# A minibinder against an integrase catalytic domain

The surface covered by this binder was mostly helical, with a short stretch of strand and a little loop. It combined exposed tryptophan, phenylalanine and methionine side chains with a number of acidic and basic ones. It belonged to a bacterial integrase catalytic domain-containing protein, and the 67-residue minibinder met it with two helices.

Target sequence: MKTVAASLRRQGLRAKASRRFRPVSYRKHGLPVSENLLKQDFYASGPNQKWVGDITYLRTGEGWLYLAVVIDLWSRSVIGWSMSSRMTAQLACDALQMALWRRKCPENVIVHTDRGGQYCSTDYQSLLKRHNLRGSMSARGCCYDNACAESFFHTLKVECIHGEDFVSREIMRTAVFNYIECDYNRWRRHSACGGLSPEQFENQSLA

Starting binder sequence: MSERRRRRRKIRRLVRFILDLALRDGNDDEENMVNYTKLWLKNLGFSDDEIEFAARVMRRLVRRYRQ

At the start, binder helix 1 laid L14 and F17 against target F177 and formed salt bridges to target E170 and E199. Helix 2 ran across target W101, M98 and W81. All structures and binding effects described here were computed, not measured, and may be mistaken. Each design added one mutation to the parent sequence, meaning the best binder up to that point, and was compared with it.

## Around target W81 and F177

L44W, in binder helix 2, was predicted to be harmful. The leucine had rested on target W81 and F177, whereas the tryptophan lay against T174 and F177. Binder N43 gained two hydrogen bonds and L21 reached target E181, but binder R7 lost its salt bridge, L14 left target F177 and Y36 left target W101. The large ring probably shifted how both helices sat.

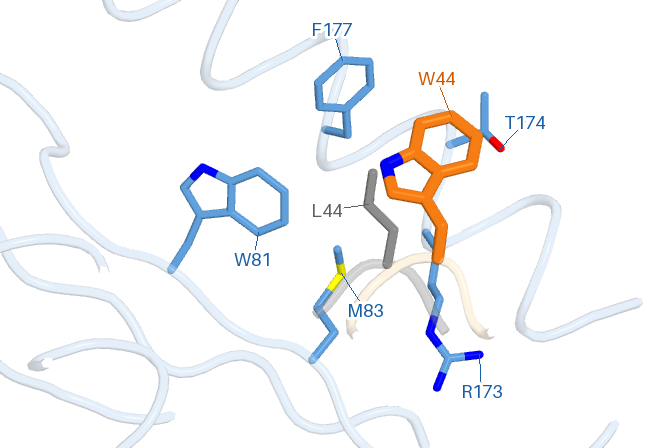
Binder L44W beside target W81, M83, R173, T174 and F177, with the old side chain in gray, the new one in orange and target residues in blue. Here and below, any dashes link polar atoms that lie close in one sampled model; the text counts only contacts that most of the models share.

L44S scored below the parent sequence. Serine only grazed target W81, R173 and F177, and binder Y36 again came away from target W101. New contacts between binder N43 and target D94 apparently did not make up for the missing nonpolar surface.

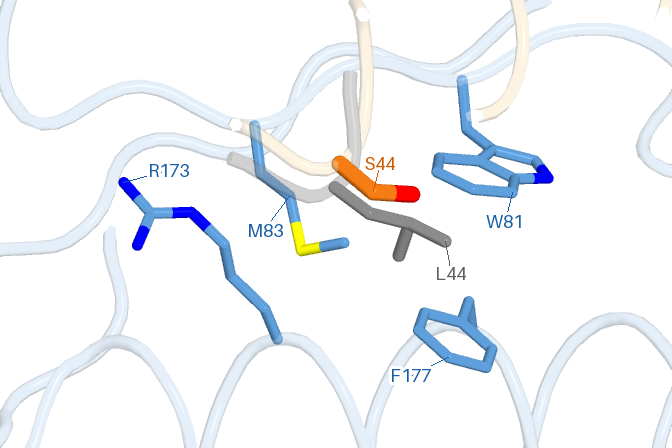
Binder L44S with target W81, M83, R173 and F177.

L44D was strongly disfavored by the calculation. The binder could not be placed reliably, so there were no new contacts to examine. A carboxylate is costly to take out of water, which may explain why it was such a poor substitute for a leucine lying against two aromatic rings. L44 was retained.

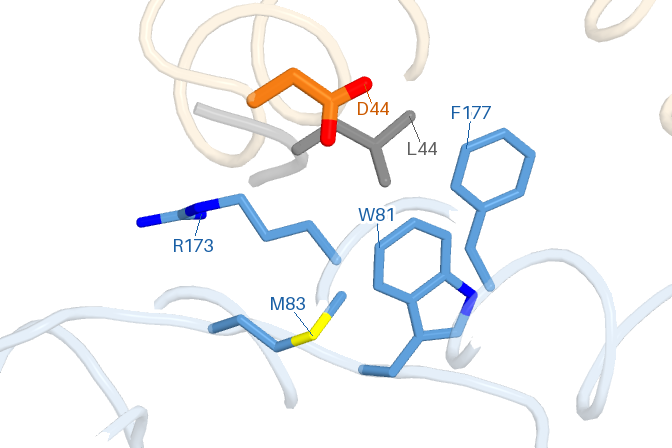
The L44D mutation, shown with target W81, M83, R173 and F177.

In helix 1, L14F was predicted to be harmless but brought no clear gain, and it was not kept. Phenylalanine leaned on target F177 as leucine had, and binder N43 added a hydrogen bond to the backbone of target D94. Either nonpolar side chain seemed adequate here.

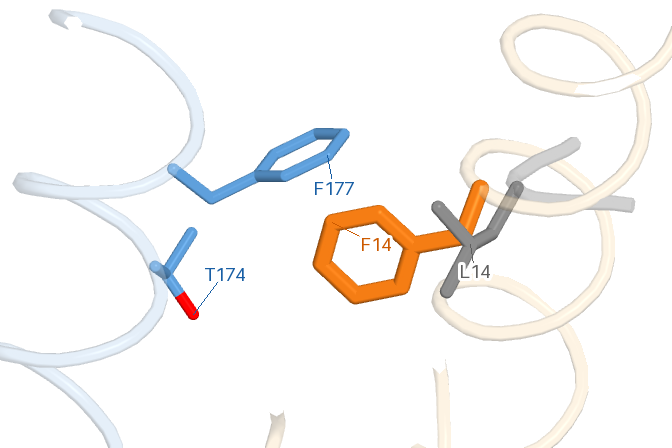
Binder L14F next to target T174 and F177.

N43S, in helix 2, scored far above the parent sequence and was carried forward. Asparagine had hydrogen-bonded to the backbone of target W81 while touching W81, S82 and M98. Serine stayed against W81 and S82, gave up that bond and the M98 contact, and formed a hydrogen bond from its own backbone to target R173. It may have let this part of the helix settle better against the strand. The R173 bond was probably not the whole explanation, since it had also appeared with L44W.

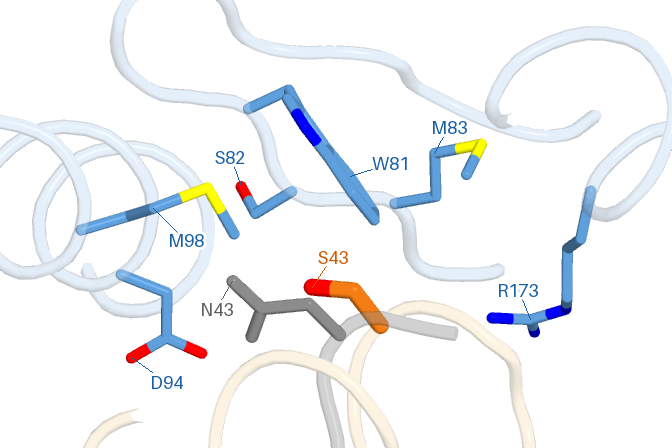
Binder N43S among target W81, S82, M83, D94, M98 and R173.

## The patch at target W101 and R102

Y36L was predicted to be advantageous and joined N43S in the parent sequence. In that background, the helix 2 tyrosine had lain against target M98 and W101. Leucine kept both partners and also reached R102, whose long side chain offers nonpolar surface beneath its charge. Elsewhere, the backbone of binder G26 gained a hydrogen bond to target K104, while binder L44 lost touch with target W81. The more compact residue plausibly allowed a closer fit near the binder's loop.

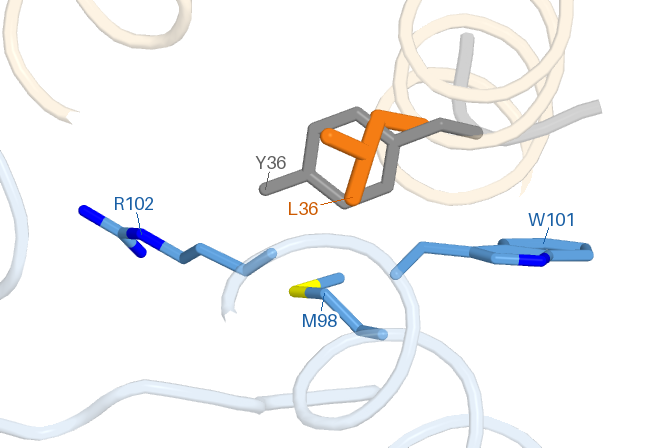
Binder Y36L with target M98, W101 and R102.

The calculation disfavored L21F, in helix 1. Leucine had rested against target R102, but phenylalanine met E181 instead, and binder F17 lost its own contact with E181. The new ring seemed to displace a neighbor while abandoning the arginine, and the leucine was kept.

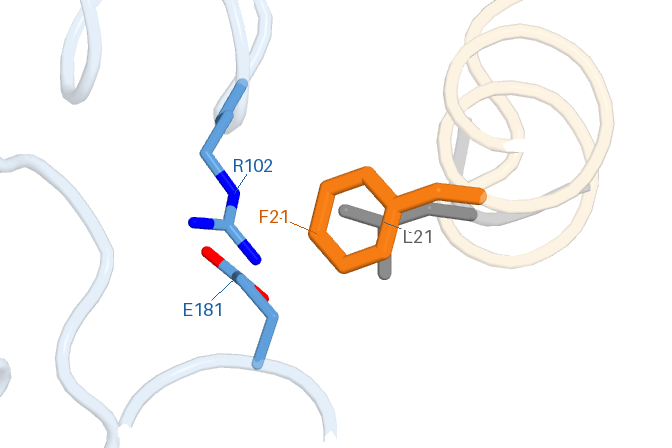
Binder L21F near target R102 and E181.

N32I scored level with the parent sequence and was not adopted. Asparagine and isoleucine both sat against target W101 from helix 2, so making this position nonpolar found no additional partner.

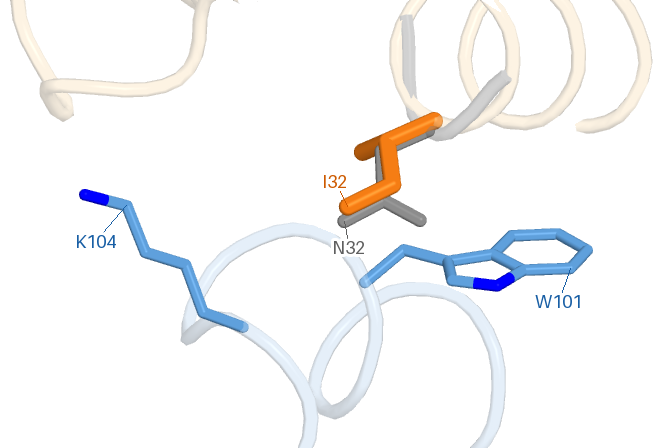
The N32I mutation alongside target W101 and K104.

L21D was predicted to be tolerated, without an advantage. Aspartate replaced leucine's packing against target R102 with a salt bridge, and binder L44 regained target W81. However, binder D25 lost its own bridge to R102, and the new negative charge lay close to target E181. These gains and costs may have cancelled, and L21 stayed.

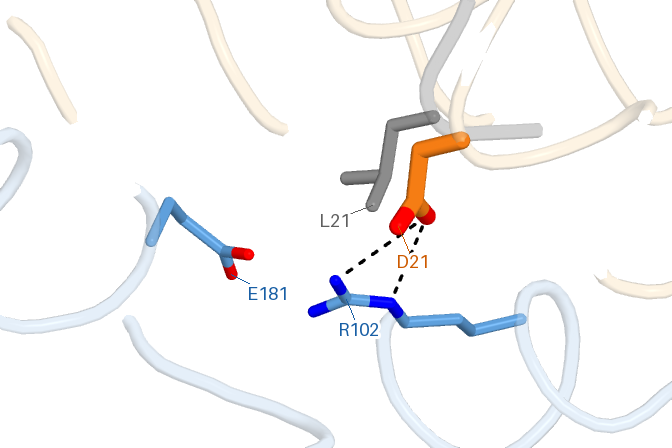
Binder L21D with target R102 and E181.

## Helix 1 and the charged rim

D20L made no appreciable difference to the prediction and was set aside. Neither aspartate nor leucine held a consistent contact with the target in this comparison, which fitted the indifference to losing the charge.

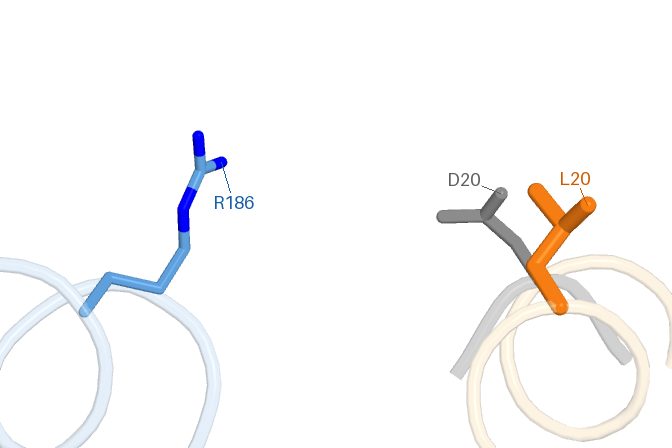
Binder D20L, drawn with target R186.

K10Y was predicted to be harmless, though no better than the parent sequence. In this background the lysine made only glancing contact with target E170 and T174, and tyrosine merely brushed T174 and F177. The ring found little to rest on, and K10 remained.

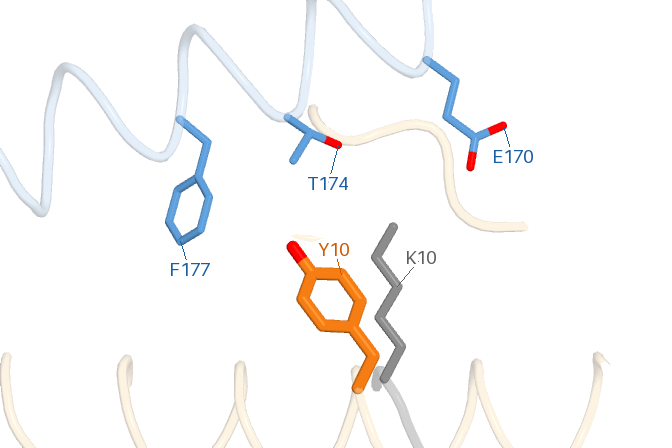
Binder K10Y facing target E170, T174 and F177.

D25Y was predicted to be damaging and was dropped. Aspartate had formed a salt bridge with target R102, which tyrosine scarcely reached. Loss of the charge pair was the likely cause. L21D had broken the same bridge without a penalty, but that design had supplied another carboxylate for the arginine.

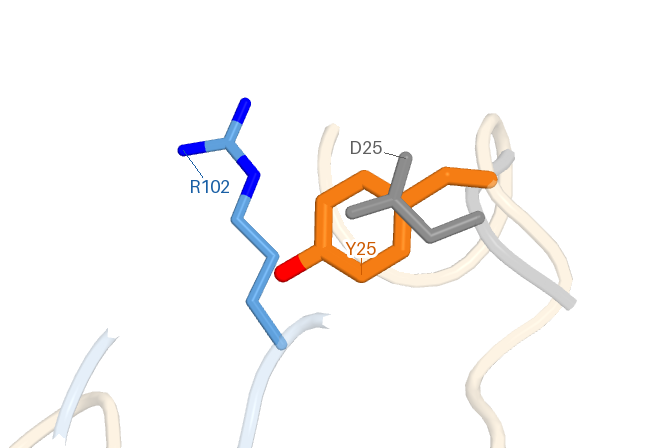
The D25Y mutation beside target R102.

## Helix 2 over target D94, M98 and F177

W40M was favored by the calculation and entered the parent sequence. Tryptophan had spanned target W81, M98, F177 and E181. Methionine touched only W81 and M98, while binder L21 gained a contact with target E181. A slimmer, flexible side chain may have fitted the middle of the interface more easily than the rigid indole, even though it reached fewer target residues.

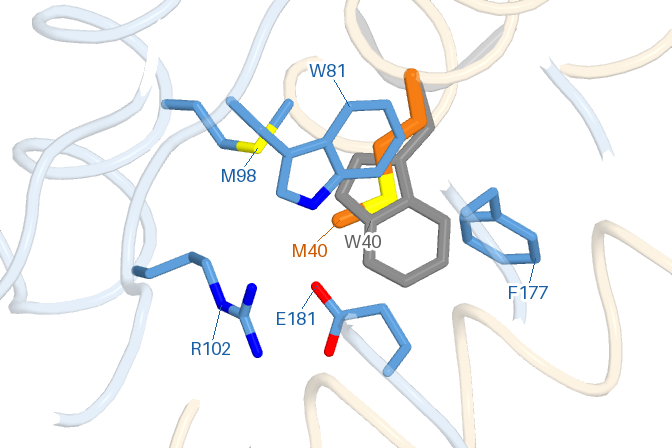
Binder W40M among target W81, M98, R102, F177 and E181.

S43Q scored about the same as the parent sequence, so serine was retained. By this stage serine lay against target W81 and S82, hydrogen-bonded to the backbone of M83 and used its own backbone to bond to R173. Glutamine preserved all of this and added a hydrogen bond to target D94, while binder K10 lost a salt bridge to target E170. Since glutamine is larger than asparagine, small size alone could not account for the earlier benefit of serine. Hydrogen-bond geometry along the strand was a more plausible factor.

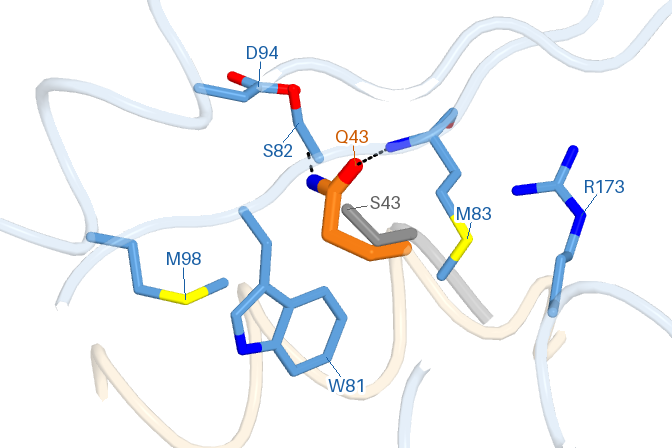
Binder S43Q with target W81, S82, M83, D94, M98 and R173.

L39I was predicted to be tolerated but offered no improvement and was not kept. Isoleucine covered target D94, Q97, M98 and W101, just as leucine had. Binder L44 picked up target W81 and binder L36 lost target M98, suggesting that the different branching only redistributed the packing.

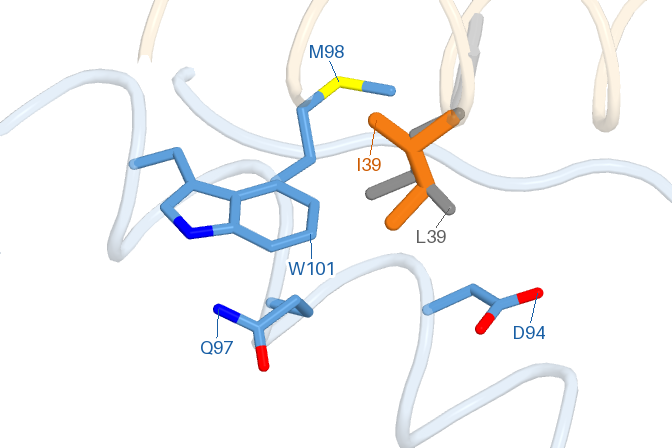
Binder L39I against target D94, Q97, M98 and W101.

L39R scored below the parent sequence. Arginine kept the leucine's partners and added a salt bridge to target D94, while binder D20 lost a bridge it had by then formed with target R186. The contacts did not clearly explain the result, although holding a charge against the nonpolar M98 and W101 may have cost more than the new pair returned.

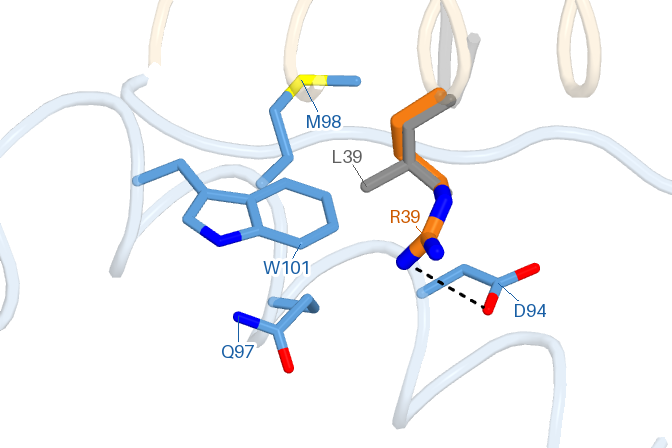
The L39R mutation with target D94, Q97, M98 and W101.

L44W, now made in a parent sequence carrying N43S+Y36L+W40M, was predicted to be severely damaging. Leucine had lain against target R173 and F177. Tryptophan touched both and added packing and a hydrogen bond with T174, so lost contacts could not explain the drop. Together with the earlier L44W design, this suggested that the site accommodated an indole poorly in either background.

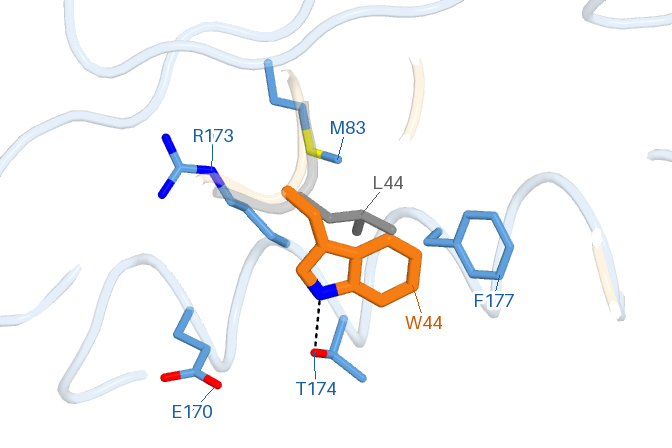
Binder L44W beside target M83, E170, R173, T174 and F177.

## The interface as a whole

The best design carried Y36L+W40M+N43S. It scored far above the starting sequence, and its interface was predicted with confidence.

Final binder sequence: MSERRRRRRKIRRLVRFILDLALRDGNDDEENMVNLTKLMLKSLGFSDDEIEFAARVMRRLVRRYRQ

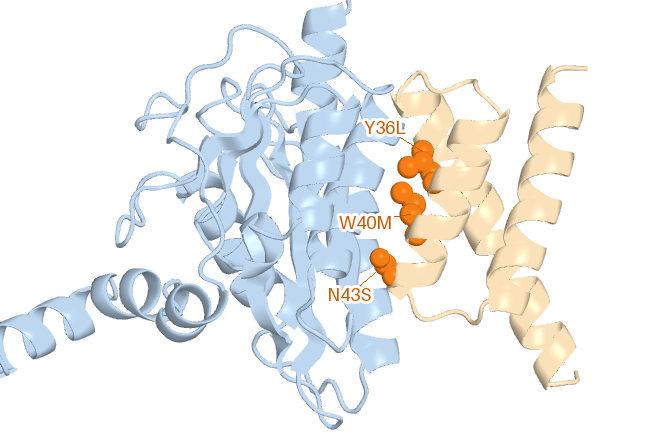
The final complex, with the target in pale blue, the binder in pale orange and the side chains that differ from the start as orange spheres.

The predictions favored a row of medium-sized nonpolar side chains on binder helix 2. Leucine at 36 and leucine or isoleucine at 39 covered the area around target M98 and W101, methionine at 40 met W81 and M98, and leucine at 44 met R173 and F177. At binder position 43, serine or glutamine, both able to hydrogen-bond to the backbone of target M83, was preferred to asparagine.

On helix 1, leucine or phenylalanine at 14 served equally against target F177, which the unvaried binder F17 also touched. Position 21 accepted leucine or aspartate, and the calculation appeared to favor keeping an acidic partner for target R102, supplied in the final design by D25. Binder positions 10, 20 and 32 were indifferent to the one replacement tried at each.

The predictions argued against aromatic residues at binder positions 21, 25, 36, 40 and 44, against arginine at 39, and against serine or, especially, aspartate at 44. On this aromatic-rich surface, they generally favored moderately sized nonpolar side chains over large rings.